# Tuning a minibinder against a MarR family regulator

The target is a MarR family winged helix-turn-helix transcriptional regulator from Thermodesulfobacteriota. The site is largely helical, combining segments from the first part of the chain with the C-terminal helices.

Target sequence: MLNNTLAARLKASGIDMTSEQWGAIIILLNEGAMSQGHLGERLHLEKSSVSRLTNGLEKRGWIERTKDSKDSRQRLVEPTPKALETAEQCAIIARSIHEEAQLGMNESEMIASRSLLTKIIKNLEGASK

Starting binder, 81 residues: SENFTPRDRRIVKDGLRWYLDEPDGPQMIAHRVENSSPGVGRLFLAAFEAFERLAREAGHPAVAEMARRQAREIRRLLAEQ

Predicted starting complex, target first:
Amino acid sequence: MLNNTLAARLKASGIDMTSEQWGAIIILLNEGAMSQGHLGERLHLEKSSVSRLTNGLEKRGWIERTKDSKDSRQRLVEPTPKALETAEQCAIIARSIHEEAQLGMNESEMIASRSLLTKIIKNLEGASK
Amino acid sequence: SENFTPRDRRIVKDGLRWYLDEPDGPQMIAHRVENSSPGVGRLFLAAFEAFERLAREAGHPAVAEMARRQAREIRRLLAEQ
């Protein structure tokens, strides 16, 4: 299973992070600190699932909670210095798995893949109307 | 009928974009199939079946096989529900 492969490779490199946890970290690195609820929306997780995910990330030292400087009633989650230092290694591992899935494709096939899938995405956007 | 909700379509659209743009795309799709409504899983499956068909029609068998493998994994996950 693809999720088990990523987790196994992260563990083999000494990184205690599941593929689900990596997904959360990637979003936080790309989009910045955000509320737990917003992170759940980005990950498309139900409230209990995102709560369990962020608790596990915090317990393992991957995220921390801070007060929103613009709204002191709101707590934000963001990557720890440990996560920032580790992020490049994690990205390399995730990228290598993706490249293995594309083994045997030339540049023309990669371009065609992106083009065809983009068309499918556009059809989904049109269907929403 | 096979009507997908606006929420299901958004989840799938965002997941397909993630698949295009991020190295962990296949893993994120599997995660969403496991943790979203059955409609999400069925729509992902339809998307990858279309992807396979379009790739085969365009003469790109390696792309078609990649899409086929993802669809097979999605079918397996749906059957476990």
């Amino acid at each position: 299973m693809l999720n088990n492969t990523l987790a196994a490779r992260l563990k083999a490199s000494g990184i205690d992070m599941t593929s689900e946890q990596w997904g959360a970290i990637i979003i936080l690195l790309n989009e910045g600190a955000m509320s737990q609820g917003h992170l759940g929306e980005r990950l498309h997780l139900e409230k209990s699932s995102v709560s369990r995910l962020t608790n596990g990330l915090e317990k393992r030292g991957w995220i921390e909670r801070t007060k929103d400087s613009k709204d002191s009633r709101q707590r934000l989650v963001e990557p720890t210095p440990k996560a920032l230092e580790t992020a490049e290694q994690c990205a390399i591992i995730a990228r290598s798995i993706h490249e293995e899935a594309q083994l045997g494709m030339n540049e023309s096939e990669m371009i065609a893949s992106r083009s065809l899938l983009t068309k499918i995405i556009k059809n989904l956007e049109g269907a929403s109307k | 009928s096979e009507n997908f909700t606006p929420r299901d379509r958004r989840i799938v659209k965002d997941g397909l974009r993630w698949y295009l743009d991020e190295p962990d795309g296949p893993q994120m799709i599997a995660h969403r199939v496991e943790n979203s409504s059955p409609g999400v899983g069925r729509l992902f499956l339809a998307a990858f079946e279309a992807f396979e068909r379009l790739a085969r029609e365009a003469g790109h068998p390696a792309v078609a096989e990649m899409a086929r493998r993802q669809a097979r994994e999605i079918r397996r996950l749906l059957a476990e529900q």

All structures were computed, and each effect was estimated from the modelled interface rather than measured. Each variant was built on, and compared with, the best design so far, called the template.

## R9Y, D24V and A62K

These changes were predicted to boost binding. The starting binder had no reliable placement, but now Tyr9 in helix 1 lay against the target's Leu124, Ala127 and Ser128, Val24 in helix 2 against its Leu6 and Trp22, and Lys62 in helix 4 against its Met105 and Glu109. Replacing charges beside nonpolar patches plausibly helped. This variant became the template.

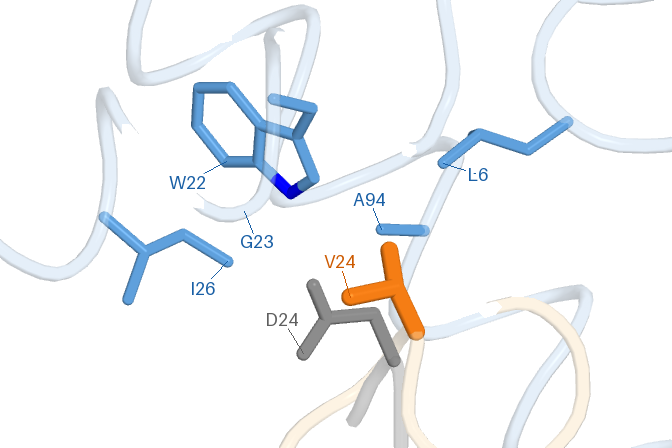
D24V near the target's Leu6 and Trp22, with the old side chain gray, the new one orange and target residues blue. Only one of the repeated predictions is pictured each time, with dashes for its possible hydrogen bonds; the text follows the consensus of the predictions, so the two can differ.

## R10L, L16V and E34S

The modelled interface deteriorated sharply, leaving no dependable pose. Binder Leu16 had packed against the target's Leu117 and Ile121, while Arg10 and Glu34 had no steady partners. The shorter valine may have underfilled that patch.

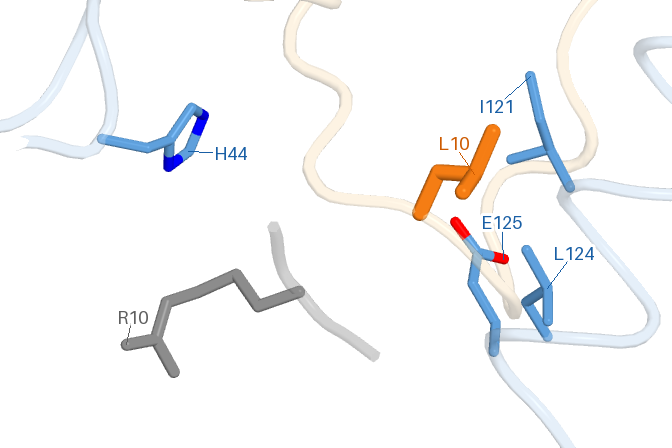
R10L, overlaid on the template's pose, with the target's His44, Ile121 and Leu124.

## L16R, W18F and L20I

This set was predicted to be severely damaging, and the binder could not be placed reliably. In helix 1, Leu16 had touched the target's Leu117 and Ile121, Trp18 its Ile27 and Leu43, and Leu20 its Arg114 and Leu117. A charge among aliphatic groups or a smaller ring could each have been costly.

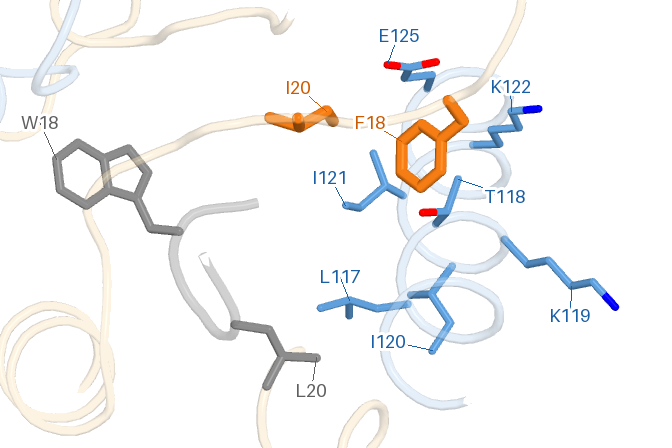
L20I and W18F, overlaid on the template's pose, with the target's Leu117, Ile120 and Ile121.

## D21N and A55L

The pair was predicted to diminish binding, and the pose became uncertain. Binder Asp21 had only grazed the target's Arg114, and Ala55 in helix 3 its Leu116. Lost charge attraction or crowding by leucine might be responsible.

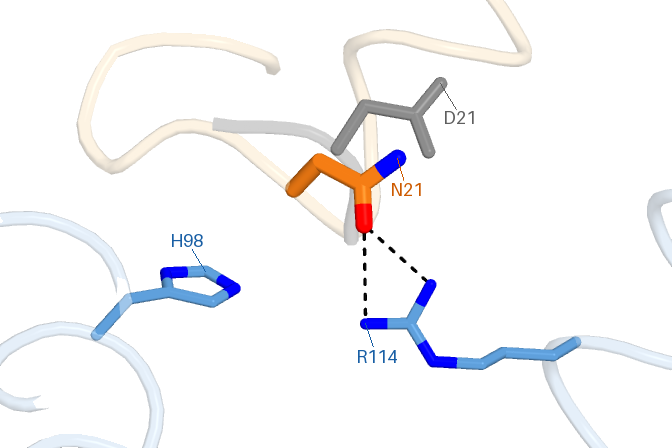
D21N with the target's His98 and Arg114.

## D14P and E73K

These changes were predicted to destabilize the complex. Binder Asp14 had hydrogen-bonded to the target's His44, whereas proline made no steady contact and may have distorted helix 1. Position 73 had no lasting partner before or after.

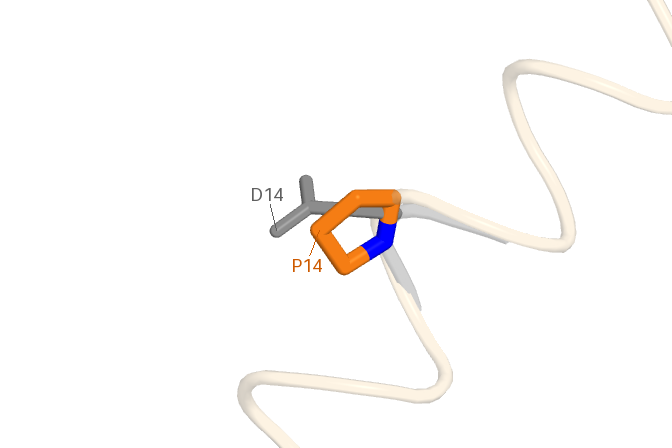
D14P, with the old binder overlaid on the new pose and no target residue near enough to draw.

## Q27M, A47V and A50L

The trio was predicted to be tolerated, without gain, so the template stayed. Binder residue 27 moved from the target's Ser19 to its Asn4, Thr5 and Ile97. In helix 3, Val47 and Leu50 pressed on target Ile120, which the alanines had only brushed. Contacts lost elsewhere may have offset this packing.

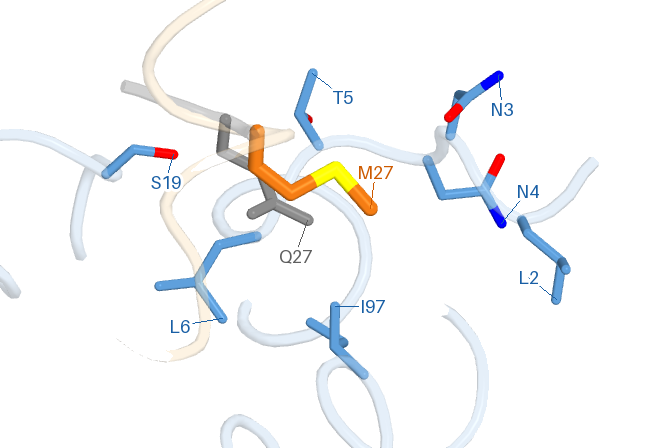
Q27M with the target's Asn4, Thr5, Ser19 and Ile97.

## Y9L, F51L and E65G

The modelled interface deteriorated. Binder Leu9 kept only Ser128 of the tyrosine's target partners, and Gly65 gave up target Leu103. In helix 3, Leu51 still met the target's Leu116, Leu117 and Ile120 but, unlike phenylalanine, missed Ser113. All three side chains shrank, suggesting a cumulative loss of packing.

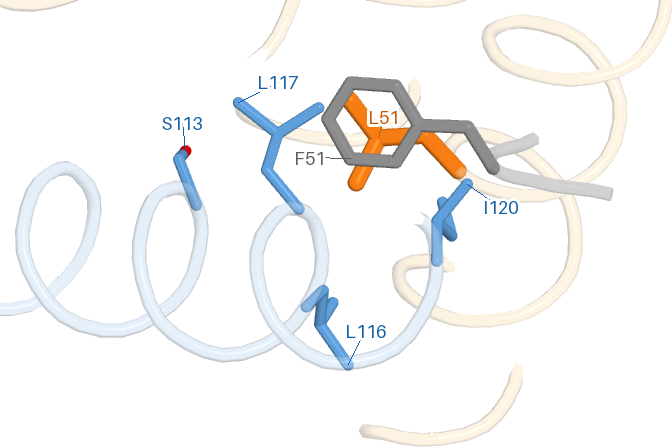
F51L with the target's Ser113, Leu116, Leu117 and Ile120.

## K13L and H31E

Together these were predicted to be advantageous. Binder Leu13 kept the lysine's contacts with the target's Ile121 and Glu125 and added Leu124, a natural partner for an aliphatic group. Binder His31 had hydrogen-bonded to target Glu20; Glu31 bonded to Ser19 and the backbone of both residues, apparently tolerating the nearby like charge. Binder Arg32 also gained a salt bridge to target Glu20. Both changes entered the template.

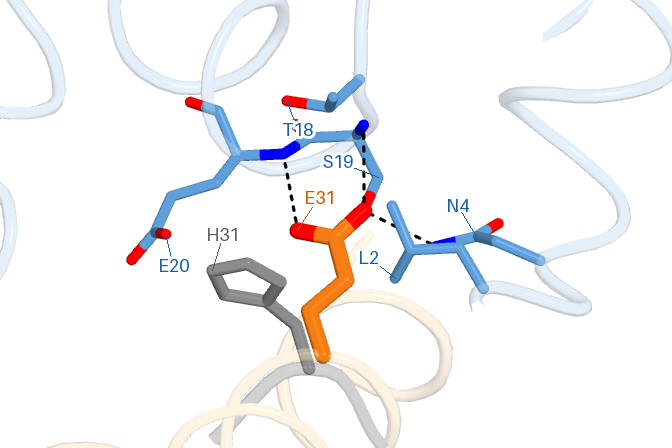
H31E with the target's Thr18, Ser19 and Glu20.

## Y9I and L20R

Predicted binding was essentially unchanged, and neither change was kept. Binder Ile9 lost the tyrosine's contact with target Ala127. Arg20 preserved the leucine's packing on the target's Arg114, Leu117 and Ile121, presumably through its long aliphatic stem, and hydrogen-bonded to Thr118, but salt bridges elsewhere disappeared.

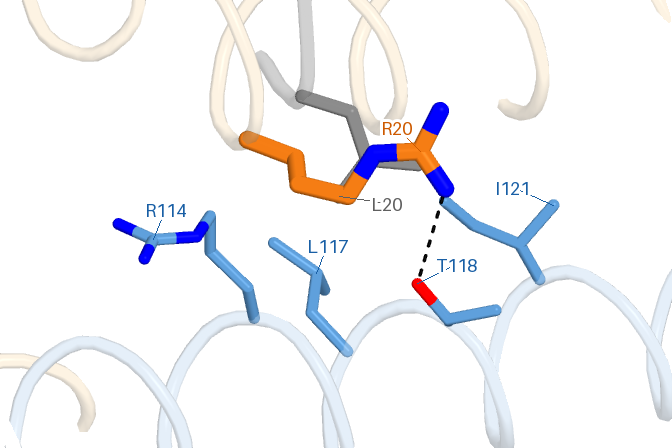
L20R with the target's Arg114, Leu117, Thr118 and Ile121.

## T5S, Y9I and Q27E

This variant was predicted to be tolerated but did not displace the template. Binder loop residue 5 stayed out of contact, and Ile9 traded target Ala127 for Leu124. Binder Glu27 added a hydrogen bond to the backbone of target Leu6, perhaps balanced by Glu31 losing one to the backbone of target Glu20.

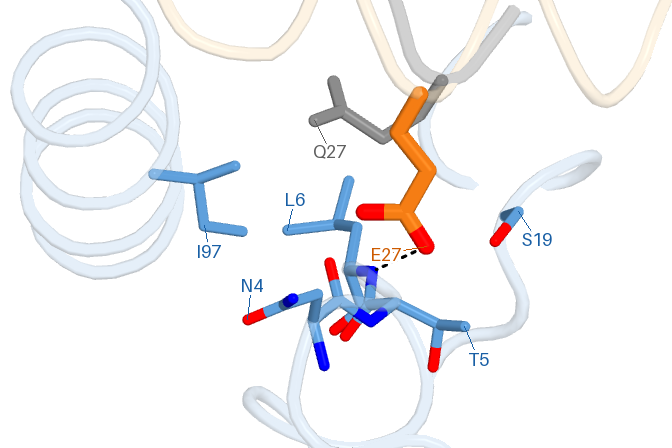
Q27E with the target's Thr5, Leu6 and Ser19.

## D14E, K62R and E65Q

The modelled interface held level, and the template was retained. Binder Glu14 left the target's His44 for Leu45 and the backbone of Glu46, close to a like charge. Arg62 kept the lysine's hydrogen bond to the backbone of target Gly104 and added a salt bridge with Glu109. Gln65, like glutamate, rested on target Leu103. Gains and losses may have cancelled.

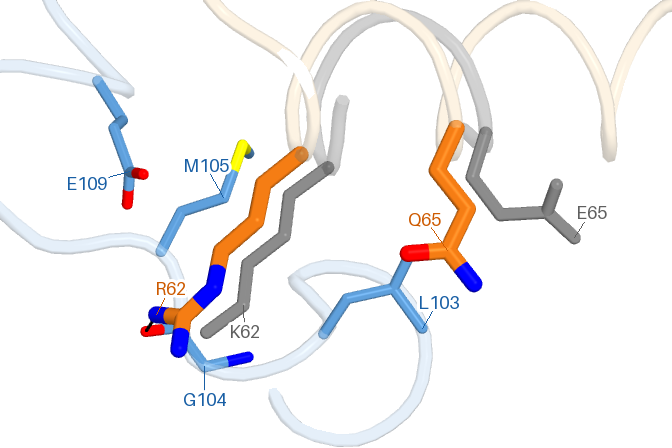
K62R and E65Q with the target's Leu103, Gly104, Met105 and Glu109.

## L20E and A55M

These changes were predicted to destabilize the complex greatly, and no trustworthy pose remained. Glutamate put an acid where binder Leu20 had met the target's Arg114, Leu117 and Ile121. Methionine again enlarged binder position 55, beside target Leu116. Either could have been at fault.

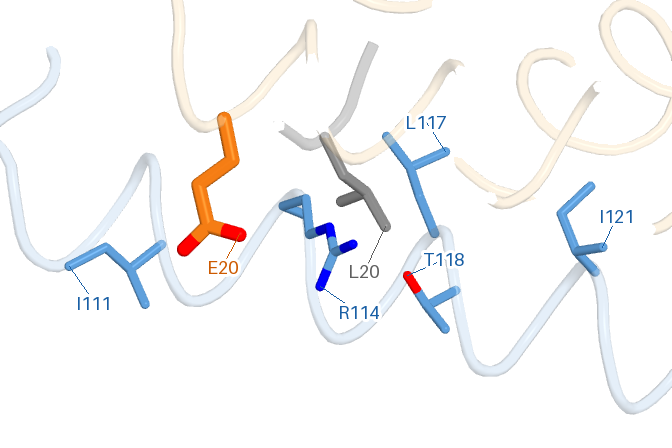
L20E with the target's Arg114, Leu117 and Ile121.

## F51M, A55Y and V63H

A steep fall in binding was predicted, with no reliable placement. Binder Phe51 had covered the target's Ser113, Leu116, Leu117 and Ile120, and Val63 its Met105, Glu109 and Ser113. Every enlargement of binder Ala55 had now accompanied a lost pose, suggesting limited room, although none was tested alone.

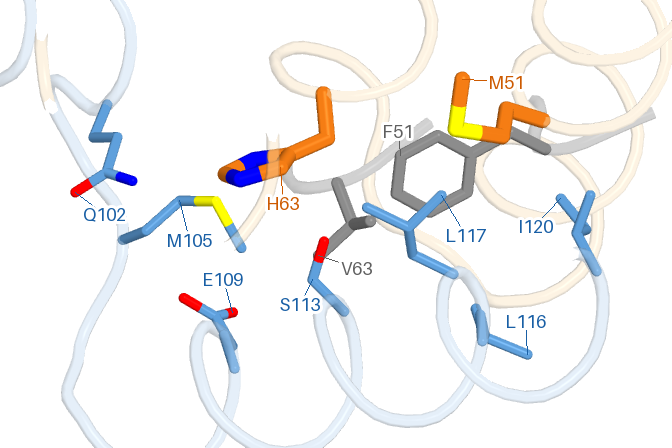
F51M and V63H with the target's Met105, Ser113, Leu116 and Ile120.

## E34M, K62I and R69W

The combination was predicted to be damaging. Binder Ile62 touched target Glu109 but lost Met105 and the hydrogen bond to Gly104, which its side chain cannot donate. Trp69 left the arginine's partner, target Leu103, for Met1 and Leu2, while residue 34 remained unengaged. Helix 4 probably lost its hold on this target loop.

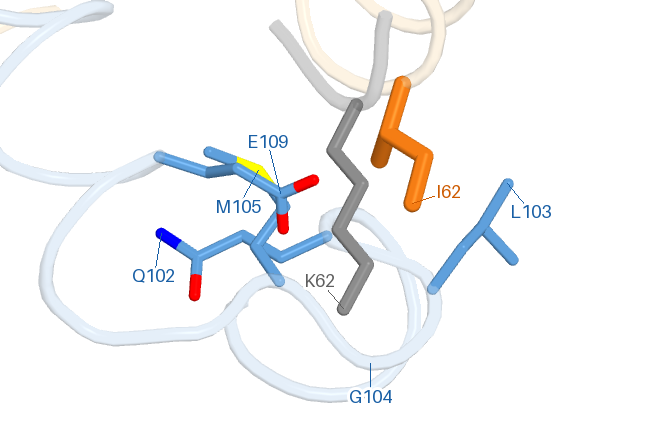
K62I with the target's Gly104, Met105 and Glu109.

## R10A, L20A and R32Y

The modelled interface improved. Binder Ala10 surrendered a salt bridge with target Glu46. Ala20 packed less widely than leucine but kept target Leu117 and a backbone hydrogen bond to Arg114. Tyr32 exchanged the arginine's polar bonds for packing on the target's Leu43 and His44, and binder Asp14 gained bonds to its Arg42 and His44. Better seating there may have outweighed the losses. All three changes were carried forward.

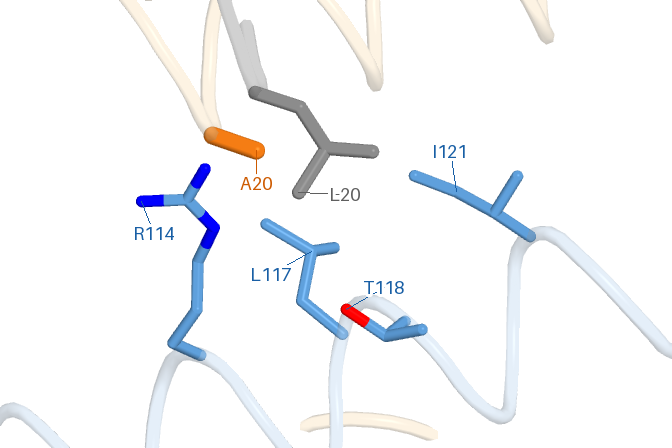
L20A with the target's Arg114, Leu117 and Ile121.

## A50S

This single change was predicted to stabilize the complex and joined the template. Binder Ser50 only skimmed target Ile120, as alanine had. Elsewhere, binder Met28 gained contact with target Gly23 and Glu73 lost a hydrogen bond to target Met1. The contacts do not explain the gain.

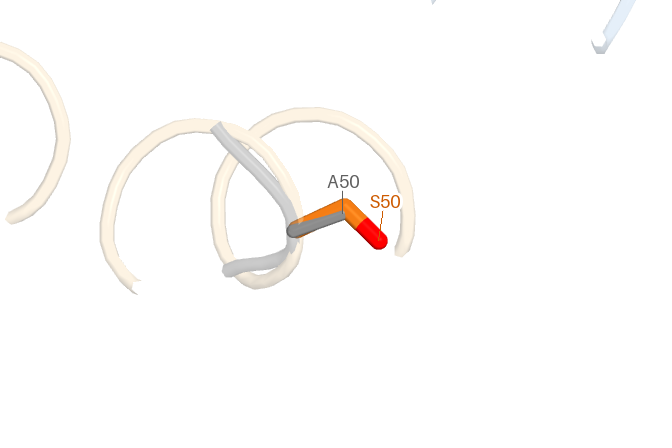
A50S, with no target residue near enough to draw.

## E2P, L16I, A30M and E34R

These changes were predicted to boost binding and were adopted. Binder Ile16 preserved the leucine's packing on target Ile121, and Pro2 remained clear of the target. Met30 and Arg34 in helix 2 newly brushed target Asn3. Binder Tyr9 regained target Leu124 and Glu22 met target Ile26, so the benefit may have been indirect.

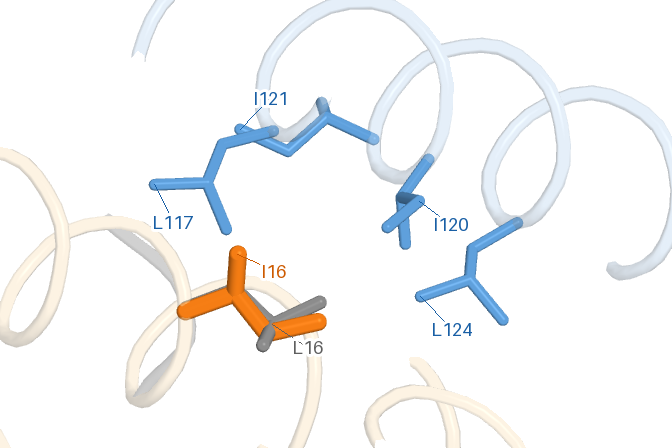
L16I with the target's Leu117, Ile120, Ile121 and Leu124.

## What the predictions favor

That last variant was the best overall, with a confidently modelled interface and predicted binding far above that of the start.

Final binder: SPNFTPRDYAIVLDGIRWYADEPVGPQMIMEYVRNSSPGVGRLFLAAFESFERLAREAGHPKVAEMARRQAREIRRLLAEQ

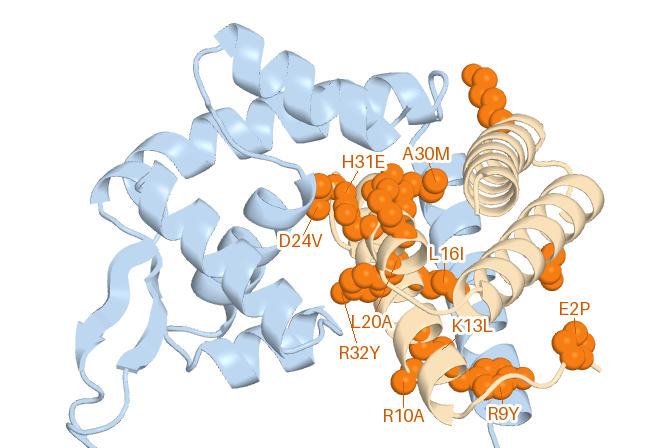
The final complex, with the target pale blue, the binder pale orange and side chains that differ from the start as orange spheres.

The predictions favor nonpolar cover for the target's C-terminal helix, from Leu116 to Leu124. The binder supplied this with aromatic Tyr9, Tyr19 and Phe51 and aliphatic Leu13 and Ile16, with small Val63 nearby against target Met105. A second patch, the target's Trp22, Gly23, Ile26 and Ile27, took binder Trp18, Val24 and Met28, while Tyr32 covered target Leu43 and His44.

Polar groups were favored where they had specific partners. Binder Asp14 bonded to target His44, Arg17 to Glu125, Asp21 to Arg114 and Asn35 to Glu20. Binder position 62 suited a long basic donor for the backbone of target Gly104, and long side chains at 65 and 69 rested on target Leu103.

Most changes were made in groups, so the cautions are inferences. In the binder, the predictions argue against enlarging Ala55, replacing Phe51, placing proline at 14, valine or arginine at 16, or an acid at 20, and removing the hydrogen-bond donor at 62. Extra bulk offered no evident advantage at 20 or 50, where alanine and serine served in the best design.